This site poses a problem of mixed chemistry. A loop offers two greasy side chains that want to be buried, but charged groups of both signs crowd around them, so a binder must supply hydrophobic cover and well-matched charge side by side. The target is a UbiC transcription regulator-associated domain-containing protein from Tenacibaculum, and the binder is an antibody Fv made of a VH and a VL chain. Every structure and every binding effect described here comes from computation, not from experiment.

Target sequence: MKRQEIVEQPLFSKKCGHACLSMITGEDIIVIARKLQNYNELSLEKEIMWYLKDKGYNVKMVTKFEMSSDEIPNNSIVRIEDINENGHFVLKQNDVFKDPNIGIVKSYISRKRFTHYLELEL

Starting binder, numbered sequentially along each chain: VH: QVQLVQSGAEVKKPGSSVKVSCKASGYFDGFNALNWVRQAPGQGLEWIGQIRPVSGRTNYNAKFQGRVTITVDKSTTTAYMELSSLRSEDTAVYFCAGPYQEFGDDANTYWGQGTTVTVSS VL: DIQMTQSPSSLSASVGDRVTITCKASQDILDSVAWYQQKPGKAPKFLIYYDGNKSWGVPDRFSGSGSGTDFTLTISSLQPEDFATYFCQQFLHKPRTFGQGTKLEIK

In silico complex, binder last:
């Protein structure tokens, strides 16, 4: 169930994880950054998953390099990796990806790959 | 290789319209936005507006509201800026610019080469 | 609209000099500043964003600093290829606004 519009990260920031959390919890990005004491890139396990568990969400992390988009369940925070192994976080809901940097996309190009997702019970 | 390539120079009469194109190579949906910025001769840079290529959402500088239309054609990975009711003060070089951040540390704003628009009687 | 005011408007310096260009925002923009270099007849080149982050390929002699309303671009040892006009830009609010530019000329 969608309670929030897409939340965009600040331009040139590394707050894609904060934006994904904001879309789930409804909290402002800066509030999340202050609570996590991290205004830069978030880790999926140590920060994002922990934050959601602390908020009472049931979450399951799946690690599988080279998965297809169809394998990823809705209501998941998804890690996408570029050719240089740099990561970006997006939220999959309603069979689309809510990307805090570029908006709602249906797919990513072949130079991007999914590596992890954190499935939520919503 | 991400690149922005613009259409060629235009000479226009007052009261007419101009439509400048900006064709992107690389991952078009990877741009945060495509911005239009102009520079009159000997002057600084002035932001006209932007479009987000994925959603099609636009934002315009109020100075140009009502005279500017920014669009994208996803099938050709091309953005367009149309400025109507041209005046001599619209003579400028028009640039498209796209903020683009790799997932890692590297951010860049790619700029088109510019399109000279001359408005003269 | 947020006004960006650069100082100086022009500057003459010699190769090897340390050059400092300042930019003042009319309102608090946090750290949301970008710096561009523009050579005659060319598009601007993105140099620095936020508090000193460099775009790809920007030489180490370029640095940025500041927060709130006062921002500085420094070139630690001026090279012949640094002869250009430099602009600051705020990107916190829309419309995006640029400083009027600082023309750096070689003596």
């Amino acid at each position: 169930m969608k309670r929030q519009e897409i939340v965009e990260q600040p331009l040139f920031s590394k707050k894609c994880g904060h934006a994904c959390l904001s879309m789930i919890t409804g909290e402002d990005i800066i509030v999340i950054a202050r609570k996590l004491q991290n205004y830069n890139e978030l880790s999926l396990e140590k920060e994002i998953m922990w934050y959601l568990k602390d908020k009472g969400y049931n979450v399951k992390m799946v690690t599988k390099f080279e998965m297809s988009s169809d394998e990823i369940p809705n209501n998941s925070i998804v890690r996408i990796e570029d050719i240089n192994e740099n990561g970006h976080f997006v939220l999959k809901q309603n069979d689309v990806f809510k990307d805090p940097n570029i908006g709602i996309v249906k797919s990513y190009i072949s130079r991007k790959r999914f590596t992890h997702y954190l499935e939520l019970e919503l | 290789q991400v690149q922005l390539v613009q259409s060629g120079a235009e000479v226009k009469k007052p009261g007419s319209s101009v439509k400048v194109s900006c064709k992107a190579s690389g991952y078009f949906d990877g741009f945060n936005a495509l911005n239009w910025v102009r520079q009159a001769p000997g002057q600084g840079l002035e932001w006209i507006g932007q479009i987000r290529p994925v959603s099609g959402r636009t934002n315009y500088n109020a100075k140009f509201q009502g005279r500017v239309t920014i669009t994208v054609d996803k099938s050709t990975t091309t953005a367009y800026m149309e400025l109507s009711s041209l005046r001599s003060e619209d003579t400028a070089v028009y640039f498209c610019a796209g903020p683009y951040q790799e997932f890692g540390d590297d951010a860049n704003t790619y700029w088109g080469q510019g399109t000279t628009v001359t408005v003269s009687s | 609209d947020i006004q960006m005011t650069q100082s100086p408007s022009s500057l003459s310096a010699s190769v090897g000099d340390r050059v400092t260009i300042t930019c003042k925002a009319s309102q608090d923009i946090l750290d949301s500043v970008a710096w561009y270099q523009q050579k005659p007849g060319k598009a601007p080149k993105f140099l620095i964003y936020y508090d000193g982050n460099k775009s790809w390929g920007v030489p180490d002699r370029f640095s940025g600093s500041g927060s709130g309303t006062d921002f500085t671009l420094t070139i630690s040892s001026l090279q012949p290829e640094d002869f250009a006009t430099y602009f600051c830009q705020q990107f916190l609010h829309k419309p995006r606004t640029f400083g009027q530019g600082t023309k750096l000329e070689i003596k």

The greasy pair is the target's Leu11 and Phe12. Nearby are its acidic Glu8 and Asp82 and its basic Lys14 and Lys15. In the starting model, VH Phe103 lies across a strand region around the target's Asp82 and His88, VH Arg52 forms a salt bridge with Glu8, and VL Phe46, Tyr49, Tyr50 and Phe91 surround Phe12. For each edit below, try to guess the outcome before reading on.

The first design carries VH p.Asn108Met, in CDR-H3. The modelled interaction gets much weaker, and the starting binder remains the current lead. Asn108 sits at the margin of the interface, only just reaching the target's Phe12. With Met there, the model no longer settles on a reliable arrangement. The old contacts do not explain so large a loss.

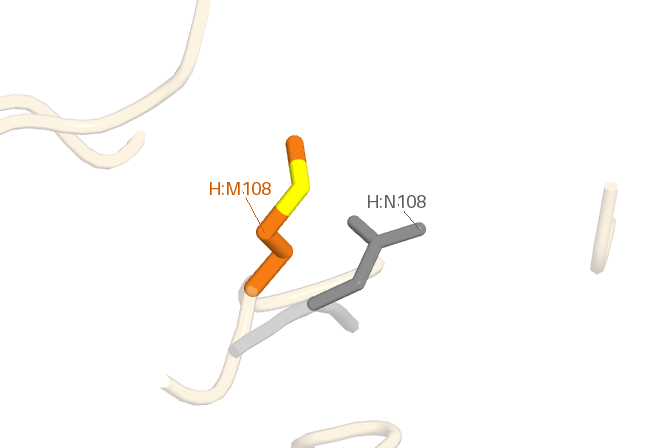
Close-up of VH p.Asn108Met, with the old side chain in gray and the new one in orange; no target residue is close enough to be drawn. Here and below, any dashes link polar atoms that lie close in one sampled model; the discussion ignores those that don't recur across predictions.

Next comes VL p.Phe91Leu, in CDR-L3. This edit is predicted to strengthen binding, and it is carried forward. Phe91 packs against the target's Leu11 and Phe12; Leu91 keeps only Leu11. Elsewhere, VL Leu30 now packs on Arg34 and VL Asp31 on Tyr39, while VH Asn32 loses its contacts with Leu11 and Asn101. The smaller side chain probably lets the VL chain settle differently, trading some cover of Phe12 for contacts further out.

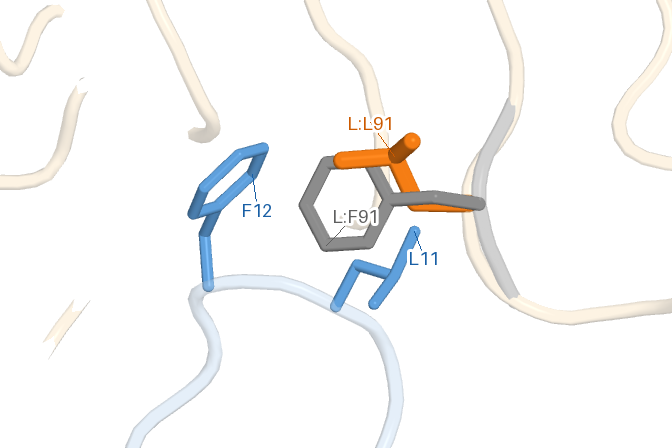
Close-up of VL p.Phe91Leu, the old binder laid onto the new pose, with the target's Leu11 and Phe12.

The following design tests VL p.Ser32Asp, in CDR-L1. It is predicted to weaken binding, so the current lead stays. Ser32 lies at the edge of the target's Pro10 and Lys15, and with Asp the model finds no dependable placement. An acid near a lysine might be expected to help, so simple charge matching does not account for this result.

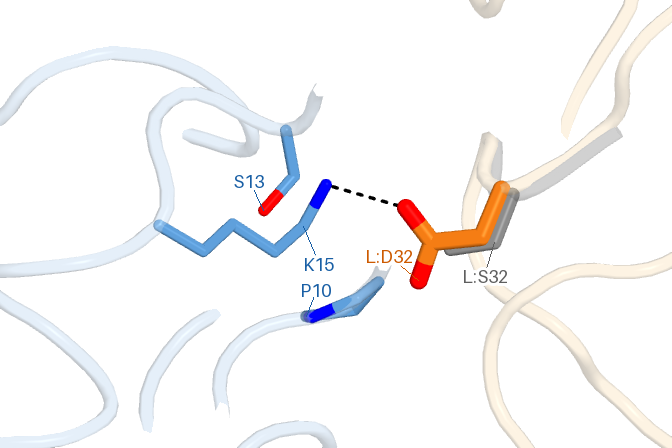
Close-up of VL p.Ser32Asp, with the target's Pro10, Ser13 and Lys15.

Two edits arrive together in VH p.Phe103Tyr/VL p.Leu30Met. The modelled interaction is about as strong as before, and neither edit is kept. Phe103, in CDR-H3, packs broadly on the target from Ile80 to Lys112. Tyr103 covers less, keeping Asp82, His88 and Lys112, while its backbone hydrogen-bonds to Asn86. Met30, in CDR-L1, still packs on Ile30 and Tyr39 but exchanges Arg34 for Lys15 and Ile29. Both swaps preserve the general character of the side chain, which may be why little changes.

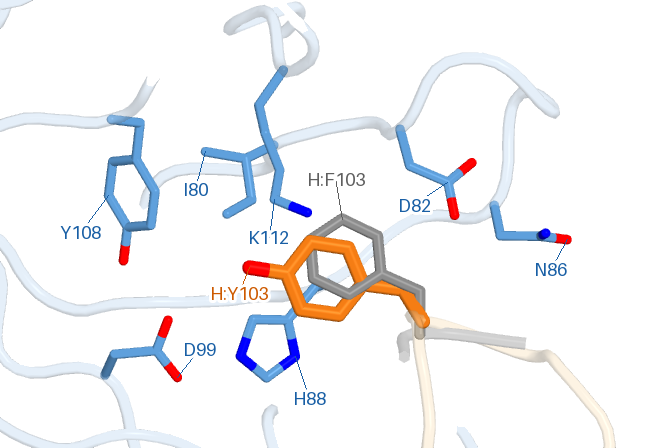
Close-up of VH p.Phe103Tyr, with target residues including Asp82, Asn86, His88 and Lys112.

VH p.Asn32Glu, in CDR-H1, also leaves the modelled interaction essentially level, and the current lead stands. Asn32 hydrogen-bonds to the target's Asn101. Glu32 packs on Asn101 instead, and its side chain hydrogen-bonds to the backbone of Phe12. One polar contact seems to stand in for another.

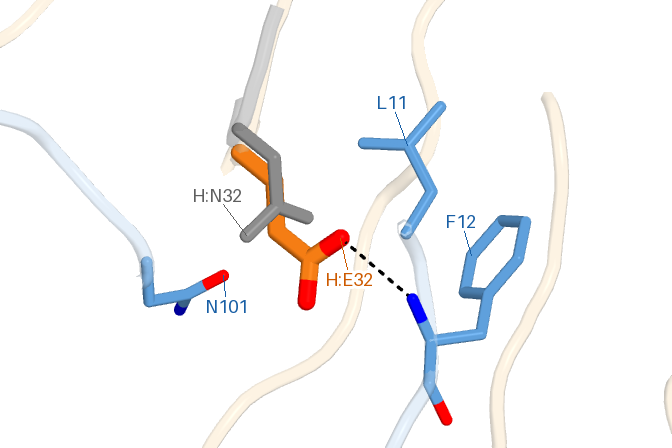
Close-up of VH p.Asn32Glu, with the target's Leu11, Phe12 and Asn101.

The next edit, VH p.Arg52Lys, is in CDR-H2. The modelled interaction gets stronger, and Lys52 joins the lead. Both side chains pack on the target's Glu8, form a salt bridge with it and hydrogen-bond to the backbone of Asn101. What differs lies around them: VH Gln50 gains a hydrogen bond to Glu8, and VH Asn32 regains contact with Leu11 and the backbone of Asn101. The likely lesson is that a positive charge matters here, and that lysine supplies it while allowing its neighbors to engage.

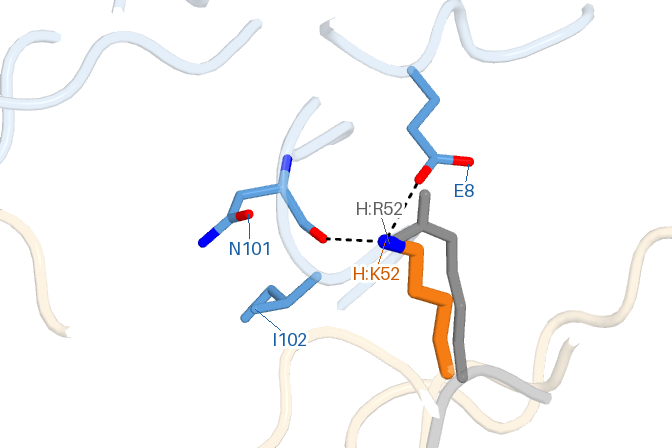
Close-up of VH p.Arg52Lys, with the target's Glu8, Asn101 and Ile102.

VH p.Asn32Ser/p.Arg57Tyr comes next. Together the two edits are predicted to strengthen binding, and both are carried forward. Yet contacts are lost: Asn32 had packed on Leu11 and hydrogen-bonded to Asn101, whereas Ser32 only grazes Asn101. Arg57, in CDR-H2, had packed on the target's Ile6, and Tyr57 makes no lasting contact in this model. The listed contacts do not explain the gain, and the pair cannot be separated.

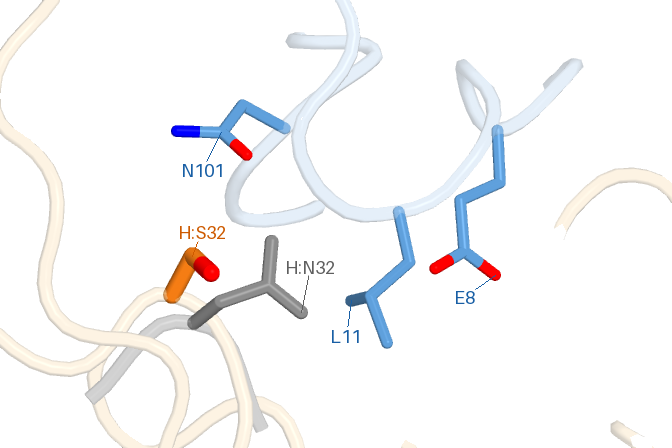
Close-up of VH p.Asn32Ser, with the target's Glu8, Leu11 and Asn101.

A triple follows: VH p.Ala107Arg/p.Thr109Asp/VL p.Asp51Ala. It is predicted to weaken binding, and the lead is unchanged. Ala107, in CDR-H3, packs on the target's Phe12. Arg107 still does, and hydrogen-bonds to the backbone there, but it also brings its positive charge close to Lys14. Asp109 packs on Phe12, and VL position 51 touches nothing before or after. Repulsion between Arg107 and Lys14 is a plausible cause, though the edits were not tested apart.

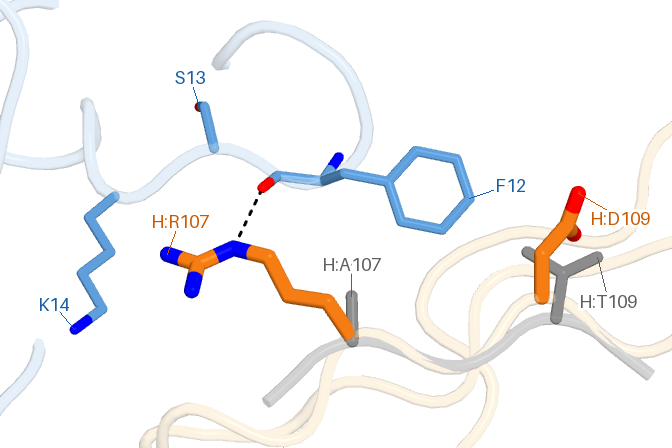
Close-up of VH p.Ala107Arg/p.Thr109Asp, with the target's Phe12, Ser13 and Lys14.

In VH p.Ser32Tyr/VL p.Leu30Gln/p.Leu92Met, three positions change at once. The modelled interaction gets much weaker, and none of the edits is kept. In the lead, VL Leu30 packs on the target's Ile30, Arg34 and Tyr39, and VL Leu92, in CDR-L3, on Pro10 and Ile30. None of the three new side chains has a trustworthy placement. Polar Gln is a poor match for Ile30, which may contribute, but blame cannot be assigned.

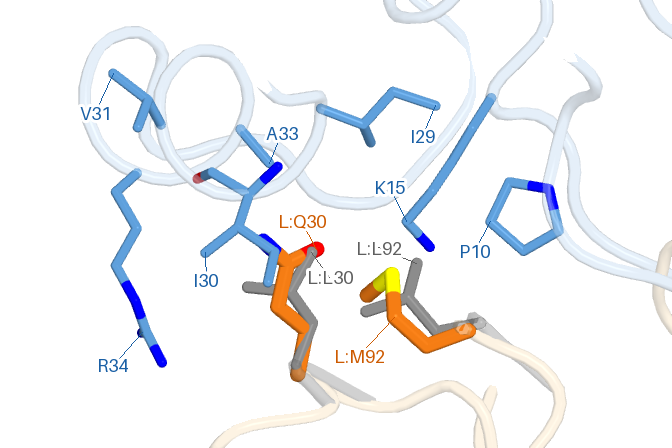
Close-up of VL p.Leu30Gln/p.Leu92Met, the variant laid onto the earlier design's pose, with target residues including Pro10, Ile30 and Arg34.

Another triple is VH p.Phe31Glu/p.Pro99Ala/VL p.His93Arg. It is predicted to strengthen binding, and all three edits enter the lead. Glu31, in CDR-H1, just reaches the target's Ile102, where Phe31 touched nothing. Ala99, in CDR-H3, packs on Leu11 and Phe12 just as Pro99 did. Arg93, in CDR-L3, forms a salt bridge with the target's Asp28, where His93 only brushed Ile30. That new charge pair is an attractive explanation, but an unisolated one.

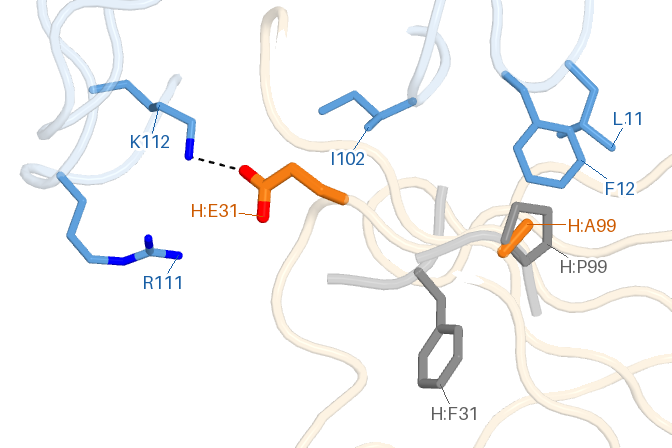
Close-up of VH p.Phe31Glu/p.Pro99Ala, with target residues including Leu11, Phe12 and Ile102.

Now VH p.Ser55Gly/VL p.Ser32Tyr/p.Tyr50Phe. The modelled interaction gets much weaker, so the lead holds. Tyr32 actually gains contacts, packing on the target's Pro10, Ser13 and Lys15 and hydrogen-bonding to Lys15. Against that, Phe50 keeps its packing on Phe12 but loses the tyrosine's hydrogen bond to the backbone of Leu11. Gly55 loses the serine side chain's bond to the backbone of Ile102, leaving a backbone-to-backbone one, and VL Asp31 loses its salt bridge with Lys15. The lost polar contacts probably outweigh the new ones.

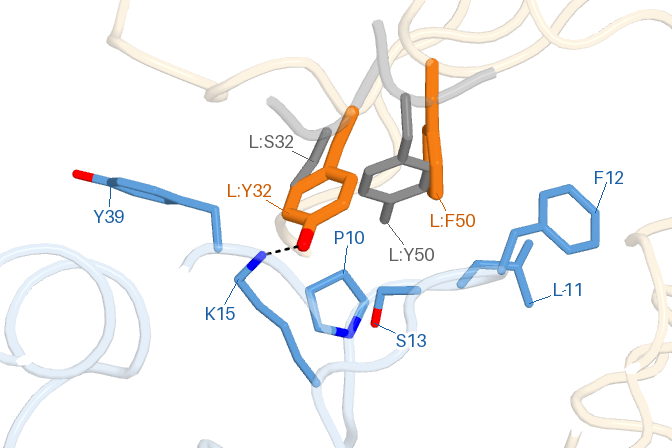
Close-up of VL p.Ser32Tyr/p.Tyr50Phe, with target residues including Leu11, Phe12 and Lys15.

The next design is VH p.Thr109Glu/VL p.Leu92Ile. It is predicted to strengthen binding, and both edits are carried forward. Yet Glu109 packs on the target's Phe12 as Thr109 did, and Ile92 packs on Pro10 and Ile30 as Leu92 did. VL Leu91 even loses a backbone hydrogen bond with Leu11. The contacts leave this gain unexplained.

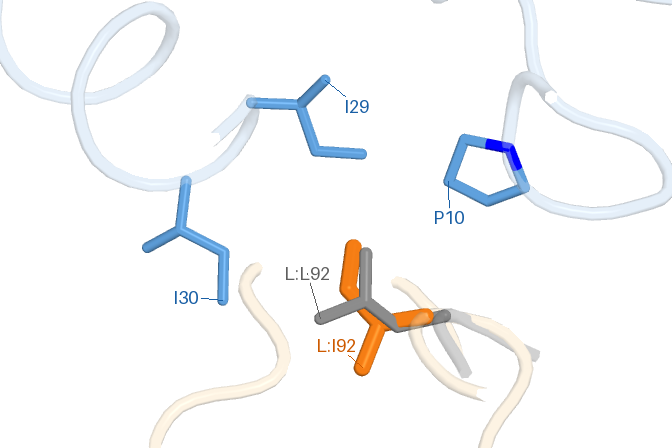
Close-up of VL p.Leu92Ile, with the target's Pro10, Ile29 and Ile30.

VH p.Ala99Gly is tried alone. The modelled interaction is nearly unchanged, and Ala99 stays. Ala99 packs on the target's Leu11 and Phe12, while Gly99 has no side chain to do so and only skims Phe12. That small patch of packing apparently counts for little.

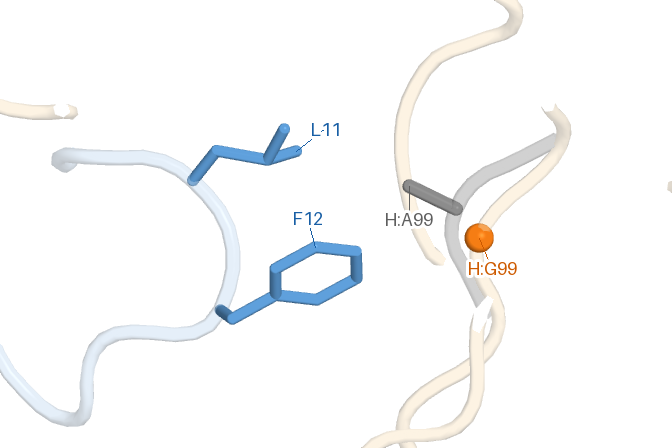
Close-up of VH p.Ala99Gly, with the target's Leu11 and Phe12.

Last is VH p.Asp105Gly/p.Glu109Leu/VL p.Leu91Val. Predicted binding is again about level, and the lead is kept. Gly105 gives up the aspartate's salt bridge with the target's Lys14. Leu109 still packs on Phe12, and Val91 packs on both Leu11 and Phe12 and restores the backbone bond with Leu11. The VL gains may offset the lost charge pair, but the combination cannot prove it.

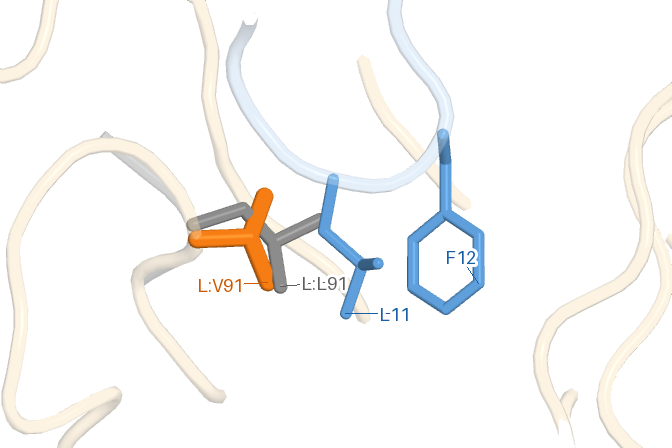
Close-up of VL p.Leu91Val, with the target's Leu11 and Phe12.

The overall best is therefore the design that brought in VH Glu109 and VL Ile92, with a large predicted gain over the start.

Final binder: VH: QVQLVQSGAEVKKPGSSVKVSCKASGYFDGESALNWVRQAPGQGLEWIGQIKPVSGYTNYNAKFQGRVTITVDKSTTTAYMELSSLRSEDTAVYFCAGAYQEFGDDANEYWGQGTTVTVSS VL: DIQMTQSPSSLSASVGDRVTITCKASQDILDSVAWYQQKPGKAPKFLIYYDGNKSWGVPDRFSGSGSGTDFTLTISSLQPEDFATYFCQQLIRKPRTFGQGTKLEIK

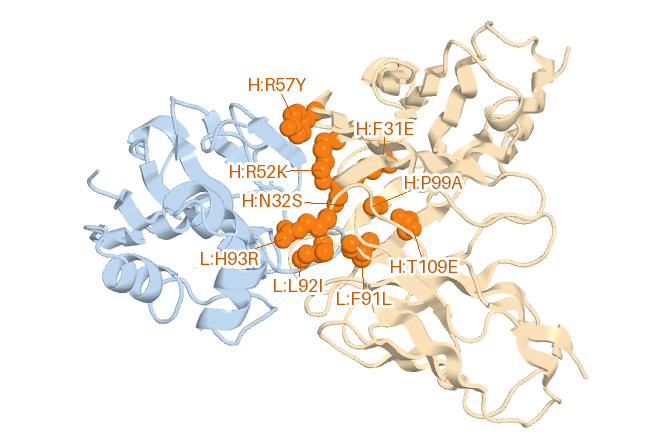
The whole final complex, with the target in pale blue, the binder in pale orange and the side chains that differ from the start as orange spheres.

What does this target want from a binder? The predictions favor a positive charge at VH 52 facing the target's Glu8, with Lys preferred to Arg. They favor a broad aromatic at VH 103, where Phe and Tyr look similar, although Tyr was tested only alongside another edit. Around Leu11 and Phe12, VL 91 does better with Leu than with Phe, and Val seems tolerated. VL 92 suits Leu or Ile against Pro10 and Ile30, and VL 30 suits a greasy side chain. VL Tyr50 and VH Ser55 are worth keeping for their hydrogen bonds to the target's backbone, and VL Arg93 for its pairing with Asp28, though each of these was judged only in combination.

Other positions are more forgiving. VH 99 needs little more than a small residue, VH 32 accepts Asn, Ser or Glu, and VH Asp105 pairs with Lys14 without proving essential. The clearest things to avoid are Met at VH 108 and Asp at VL 32, each of which lowers predicted binding on its own. More tentatively, avoid adding positive charge beside Lys14 or polar Gln at VL 30. Contacts alone did not foretell every result, so each new edit is best modelled by itself before it is trusted.